Student: A helix-borne methionine, one of several clustered together, marks this site on YbaA, an uncharacterized protein from Escherichia coli O157:H7.

The target sequence is: MKYVDGFVVAVPADKKDAYREMAAKAAPLFKEFGALRIVECWASDVPDGKVTDFRMAVKAEENEEVVFSWIEYPSKEVRDAANQKMMSDPRMKEFGESMPFDGKRMIYGGFESIIDE

The starting nanobody is: QVQLVESGGALVQPGGSLRLSCAASGFTLSSYLMRWYRQAPGKEREWVATINPSGRYTAYEDSVKGRFTISRDDARNTVYLQMNSLKPEDTAVYYCAKADAPSPFASWFESWGQGTQVTVSS

This is the structural model for those sequences.
């Protein structure tokens, strides 16, 4: 069963195209280090919750939309190795200089698949 | 407010040694991955070294490997760069950086200091 990294970011709504362009450039690097699939999704119908929701999770501001994304790896071992390489790869530094969102509010984690149909 | 203050830069002869310090304030150093960068005149800023929060993982750019050592003293909220066997090519402004994003995105969002000048010439 696959191992999945998931992340959520709040991106200024007028920066959607800038975000998409950066994500498209970064995706091949993740694949180079072993990712099987990368999917990034722009908010379409994200309701407000009473206790919590996607917007609250990242402290999204009124001018921001939520991006929900994941990266599939064949195993945790491959994912851990990829993350170590990414952390120090100078191409990642270059991408980050033009990122149109606040990294302090980004949430990120690794997940084991428990159902994979 | 997050502040990083680098110090210890000096003029030194080739083959000499220097120890740079990066004093952190406004945050607890022990929670963050820290890096050193340098920028030579007319060049883009380049990565030099990384140390993770525990201090167990360190990494270096190829041209400084074996000569430079990054370390941290979390009790003093300070990061160090020990530079040995210095060469004229090491002449640059050296910057300390705090990673503000989770791994693997550590390099995407960094807070920087003002830098300290290292000059290696005879």

With each chain numbered sequentially, not by an antibody scheme, what does Phe109Met in the binder's CDR3 do?

Tutor: All structures and outcomes here are computed, and none has been checked by experiment. The starting design has no reliable placement on the target, so Phe109 has no assignable contacts. The variant ranks worse and is also unplaced. It trades a rigid ring for a flexible thioether, but no contacts explain the loss.

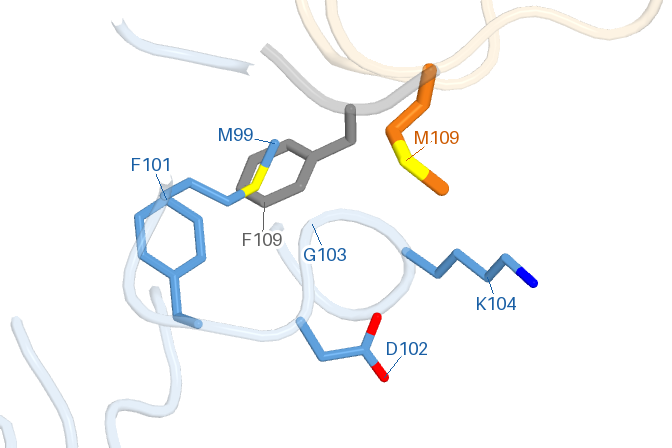
Binder Phe109Met is shown with the old side chain gray, the new one orange, and target Met99, Phe101, Gly103 and Lys104 among the residues in blue. Dashes in these pictures mark polar contacts in a single prediction; the text goes by what most predictions agree on, which may be fewer bonds.

Student: What about Pro104Tyr, in the same loop?

Tutor: The proline's partners are unknown, and replacing it is expected to hurt. The binding mode stays unresolved. Proline restricts the backbone, so tyrosine may loosen the loop while adding bulk.

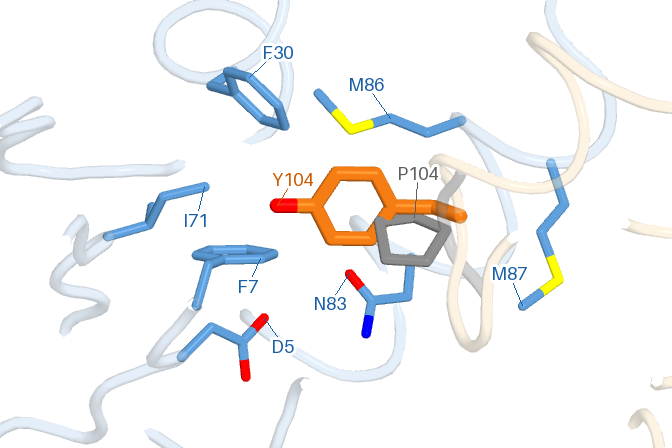
Binder Pro104Tyr is shown with target Phe7, Phe30, Asn83, Met86 and Met87.

Student: And Asp100Glu, also in CDR3?

Tutor: Asp100 likewise has no defined contacts. Glutamate ranks slightly better, making this variant the incumbent, the design that further substitutions build on. The same charge gains a methylene of reach, though the placement is too uncertain to say why that helps.

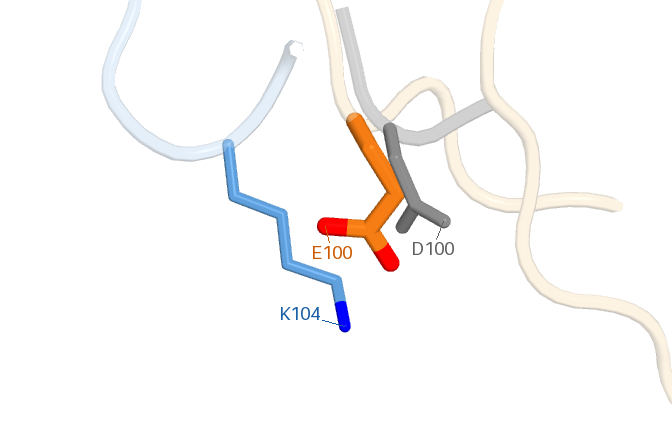
Binder Asp100Glu is shown with target Lys104.

Student: How does Phe105Leu fare?

Tutor: What this CDR3 ring touches is unclear in the incumbent. Leucine is predicted to bind more weakly, again without a settled complex. It is still hydrophobic, so the ring's size or flatness may matter.

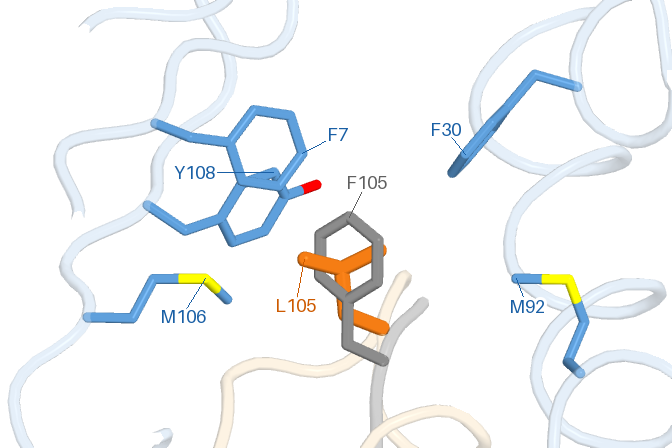
Binder Phe105Leu appears with target Phe7, Phe30, Met92, Met106 and Tyr108.

Student: What happens with Phe109Val?

Tutor: Phe109 still lacks identifiable partners, and valine is predicted to be deleterious. No dependable arrangement emerges, but a short, branched side chain might lack reach.

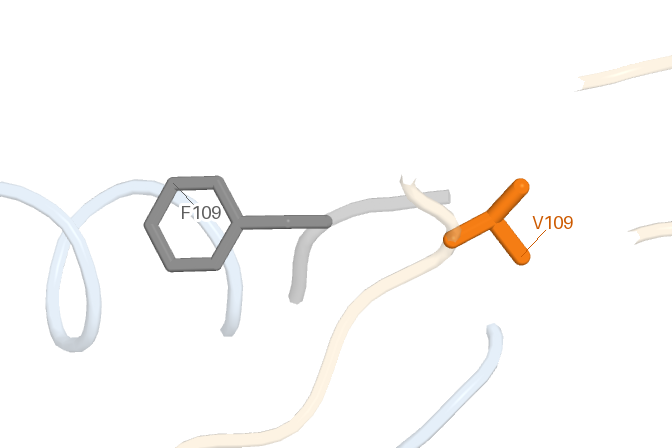
Binder Phe109Val is shown with the old binder laid onto the new pose and no target residue near enough to draw.

Student: And Pro104Val?

Tutor: Pro104's contacts remain undefined. The variant ranks worse, with its position on the target unresolved. Valine is close to proline in size, which suggests that the backbone constraint counts for more than bulk.

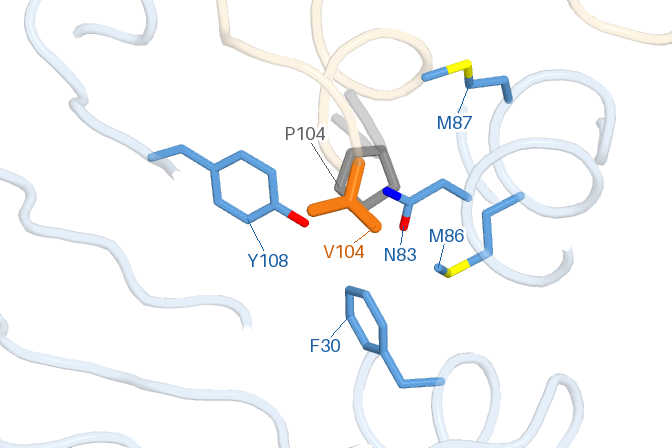
Binder Pro104Val appears with target Phe30, Asn83, Met86, Met87 and Tyr108.

Student: What comes of pairing Arg56Asp in CDR2 with Ala101Gly in CDR3?

Tutor: Neither old residue has contacts to go by. The pair ranks better and joins Glu100 in the incumbent, which now has a credible placement. Asp56 only grazes target Gln84, and Gly101 makes no consistent contact. Reversing the charge may suit that helix, or glycine may let CDR3 bend more easily, but their contributions cannot be separated.

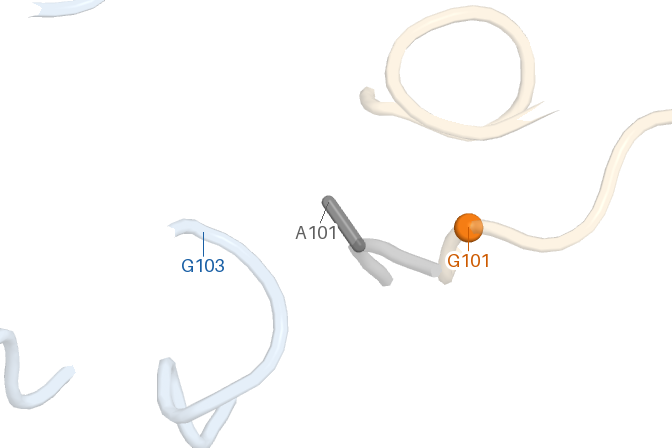
Binder Ala101Gly is shown with target Gly103.

Student: On that background, what does Phe109Ile do?

Tutor: Phe109 rests against target Met99, Gly103 and Lys104. Isoleucine ranks far worse, and the complex loses its definition. Branching next to the backbone may fit poorly against this patch.

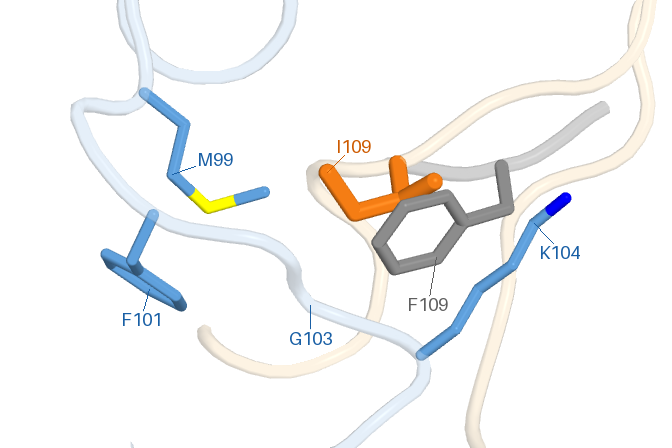
Binder Phe109Ile appears with target Met99, Phe101, Gly103 and Lys104.

Student: What about Trp108Phe next door?

Tutor: The binder's Trp108 lies among target Met22, Met92, Gly96, Met99, Phe101 and Met106, and hydrogen-bonds to the Met92 backbone. Phenylalanine is predicted to bind far more weakly, leaving no trustworthy placement. It is smaller and has no side-chain hydrogen-bond donor, so an aromatic ring alone seems insufficient.

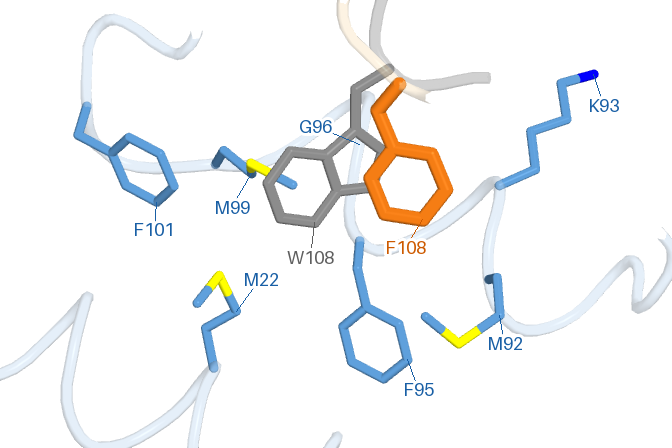
Binder Trp108Phe is shown with target Met22, Met92, Gly96, Met99 and Phe101.

Student: And Arg35His, in CDR1?

Tutor: Arg35 hydrogen-bonds to the backbone of target Met87, a helical methionine. Histidine is expected to hurt, and the binding mode becomes uncertain. It is probably too short to make the same bond.

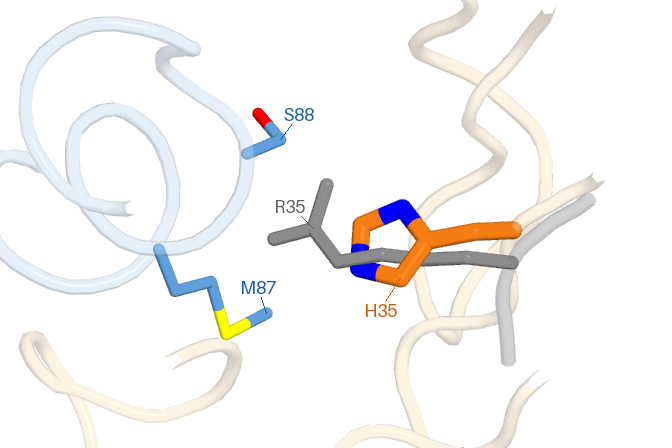
Binder Arg35His appears with target Met87 and Ser88.

Student: How does Phe109His compare with the incumbent?

Tutor: It replaces the ring lying on target Met99, Gly103 and Lys104, and is predicted to be strongly deleterious. No new contacts can be trusted. A polar imidazole may be a poor partner for methionine and the aliphatic part of lysine.

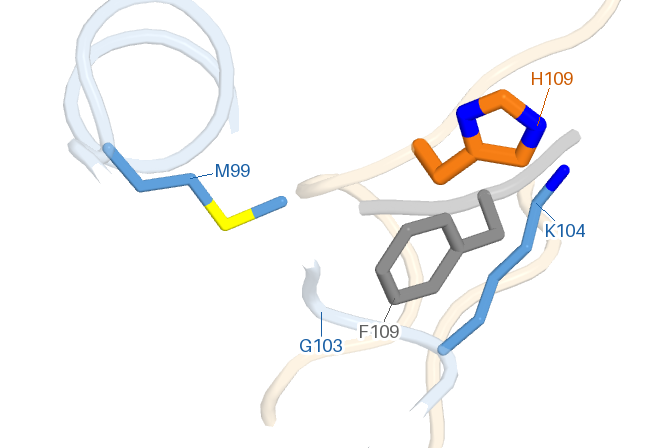
Binder Phe109His is shown with target Met99, Gly103 and Lys104.

Student: What does Pro104Asn do?

Tutor: Pro104 nestles against the target's helical Phe30, Asn83 and Met86, and its strand residue Tyr108. Asparagine ranks far worse, with no clear docking. It likely gives up both nonpolar packing and loop rigidity.

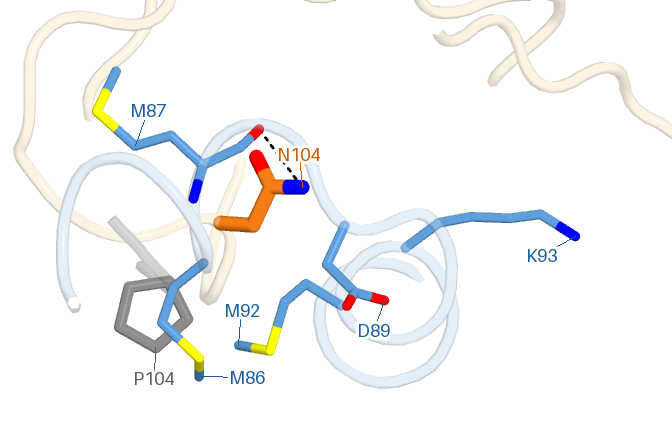
Binder Pro104Asn is shown with target Met86, Met87, Asp89, Met92 and Lys93, with the old binder laid onto the new pose.

Student: And putting a proline into CDR3, with Ser107Pro?

Tutor: Ser107 touches target Lys93 and hydrogen-bonds to it through its own backbone. Proline is expected to hurt badly, and the placement turns unreliable. It removes the backbone NH and restricts local geometry, either of which could disrupt that bond.

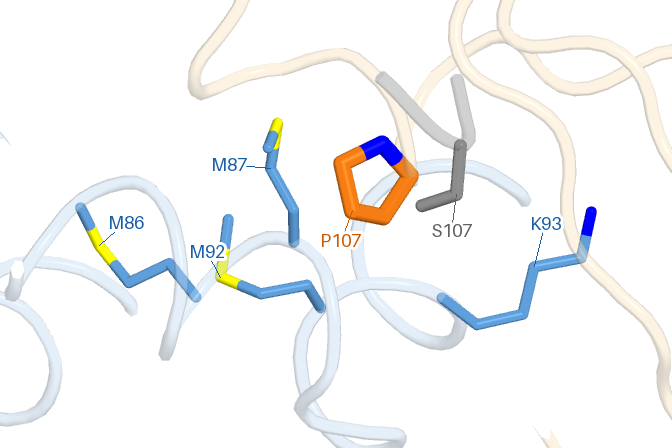
Binder Ser107Pro appears with target Met86, Met87, Met92 and Lys93.

Student: What about Tyr57Asp together with Ser107Leu?

Tutor: Tyr57, in CDR2, leans on target Ser88, while Ser107 meets target Lys93. The variant ranks far worse and cannot be placed with confidence. Loss of the aromatic surface, crowding by leucine, or both could be responsible.

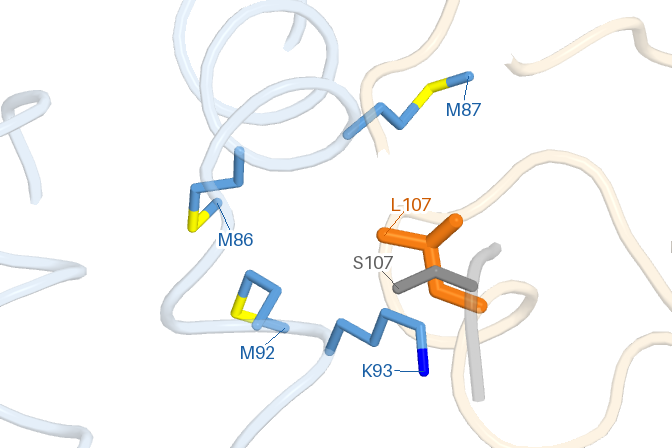
Binder Ser107Leu is shown with target Met86, Met87, Met92 and Lys93.

Student: And Asp56Arg with Tyr57Leu?

Tutor: Asp56 brushes target Gln84, and Tyr57 sits against target Ser88. Predicted binding is far weaker, with no settled arrangement. Restoring arginine may be unfavorable near target Lys85, but the tyrosine ring disappears too, so neither substitution can take the blame alone.

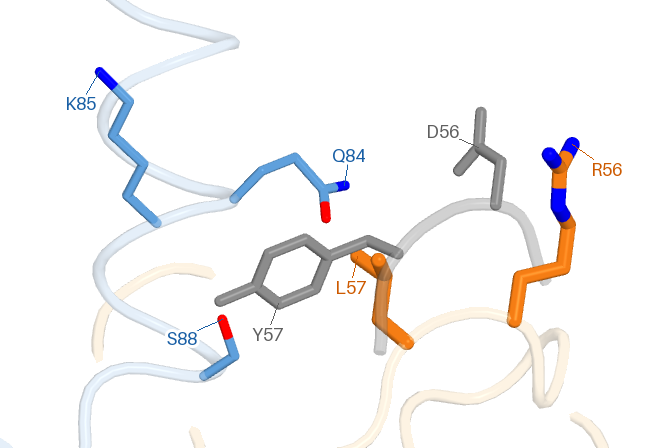
Binder Asp56Arg and Tyr57Leu appear with target Gln84, Lys85 and Ser88.

Student: What happens with Trp108Tyr?

Tutor: Trp108 occupies the methionine-rich patch and bonds to the backbone of target Met92. Tyrosine ranks slightly better and enters the incumbent. The binder shifts, and its new Tyr108 hydrogen-bonds to the target backbone at Met86, Met87, Ser88 and Asp89 while contacting Met87, Met92 and Lys93. Its hydroxyl plausibly supplies the donor that phenylalanine lacks.

Elsewhere, binder Tyr57 leaves target Ser88 and bonds to the Gln84 backbone, framework Trp47 picks up target Ser88, and binder Glu100 reaches target Lys104. Binder Pro104 and Phe105 lose target Phe30 and Met106, respectively, a trade that may explain why the gain is small.

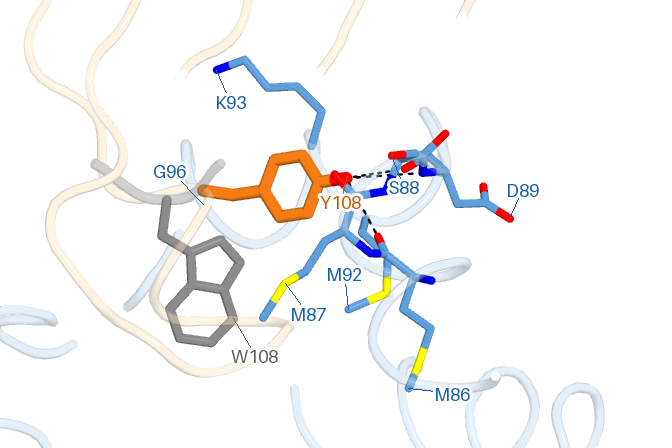
Binder Trp108Tyr is shown with target Met86, Met87, Ser88, Asp89, Met92 and Lys93.

Student: How does Pro104Met fare in this arrangement?

Tutor: Pro104 now contacts target Asn83, Met86, Met87 and Tyr108. Methionine is predicted to be highly deleterious, and the complex is no longer well defined. Hydrophobicity apparently cannot replace proline's compact, constraining ring.

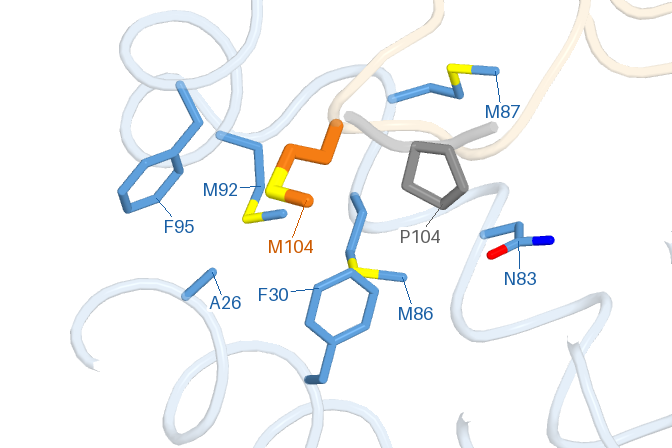
Binder Pro104Met appears with target Phe30, Asn83, Met86, Met87 and Met92.

Student: And Phe109Met on the present incumbent?

Tutor: Here Phe109 touches target Met99 and Lys104. Methionine is predicted to bind more tightly and is carried forward. It keeps both partners and adds target Gly103, while binder Pro102 loses target Tyr108. An unbranched, nonpolar chain may adapt to this surface better than valine, isoleucine or histidine. The same substitution ranks worse in the starting design, so its value appears to depend on the surrounding residues.

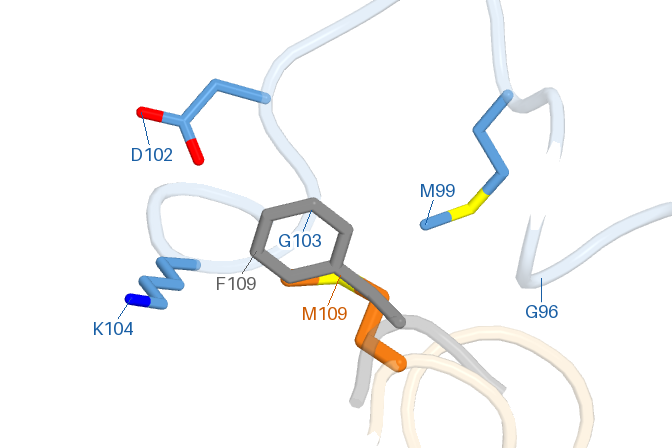
Binder Phe109Met is shown with target Gly96, Met99, Asp102, Gly103 and Lys104.

Student: What does Tyr108Trp do beside that methionine?

Tutor: The binder's Tyr108 bonds to the target backbone from Met86 through Asp89 and touches Met87, Met92, Lys93 and Gly96. Tryptophan ranks far better and gives the new incumbent. It stays in the tyrosine's neighborhood, bonding to the backbone of target Met86 and lying against Met87, Ser88, Asp89, Met92 and Lys93. Binder Tyr57 gains contact with target Met87 and a hydrogen bond to Ser88, and binder Pro102 meets target Met106.

The broader ring may fill this location better while retaining a donor. Since tyrosine is slightly ahead beside Phe109, the preference at binder position 108 seems coupled to its neighbor.

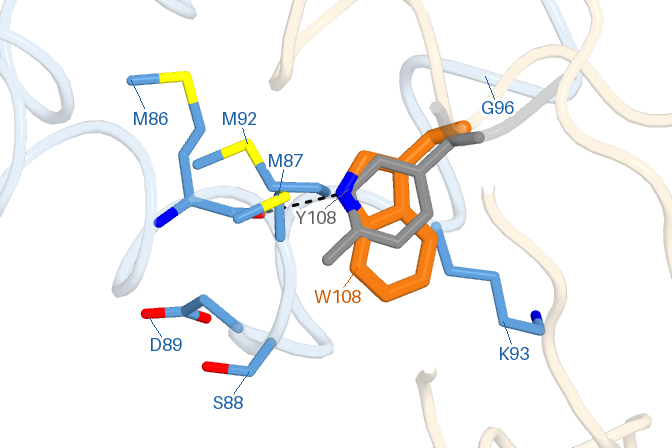
Binder Tyr108Trp appears with target Met86, Met87, Ser88, Asp89, Met92 and Lys93.

Student: Which design ranks best overall?

Tutor: This incumbent does. It carries Arg56Asp, Asp100Glu, Ala101Gly and Phe109Met, ranks far better than the start, and has a confidently predicted interface.

Its sequence is: QVQLVESGGALVQPGGSLRLSCAASGFTLSSYLMRWYRQAPGKEREWVATINPSGDYTAYEDSVKGRFTISRDDARNTVYLQMNSLKPEDTAVYYCAKAEGPSPFASWMESWGQGTQVTVSS

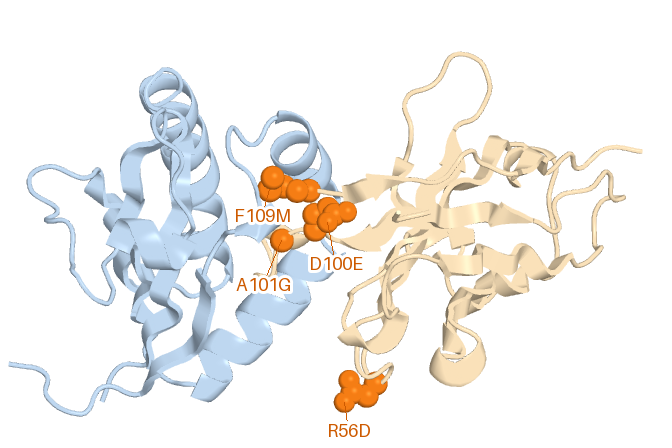
The whole final complex is shown with the target pale blue, the binder pale orange, and side chains that differ from the start as orange spheres.

Student: So what does this target want from a binder?

Tutor: The predictions favor a largely nonpolar CDR3 against the methionine-rich surface. They prefer proline at binder position 104, beside target Met86 and Met87, and phenylalanine at 105, among target Met22, Ala26, Phe30, Met86, Met92, Phe95 and Met99. Binder position 108 suits an aromatic hydrogen-bond donor, best as tryptophan paired with Met109, which lies on target Met99, Phe101 and Gly103.

Target Met87 is the modelled hub for the other loops: binder Arg35 and Thr50 bond to its backbone, while Leu33 and Tyr57 press against it. The rankings also favor Asp56 and Gly101 as a pair and, slightly, Glu100.

In the binder, they argue against replacing Pro104, shortening Arg35, or using leucine at 105, proline at 107, phenylalanine at 108, or histidine or a beta-branched residue at 109. Keeping Tyr57 looks prudent, though its replacements come only alongside other substitutions. Positions 108 and 109 are best judged together, because their predicted preferences change with context.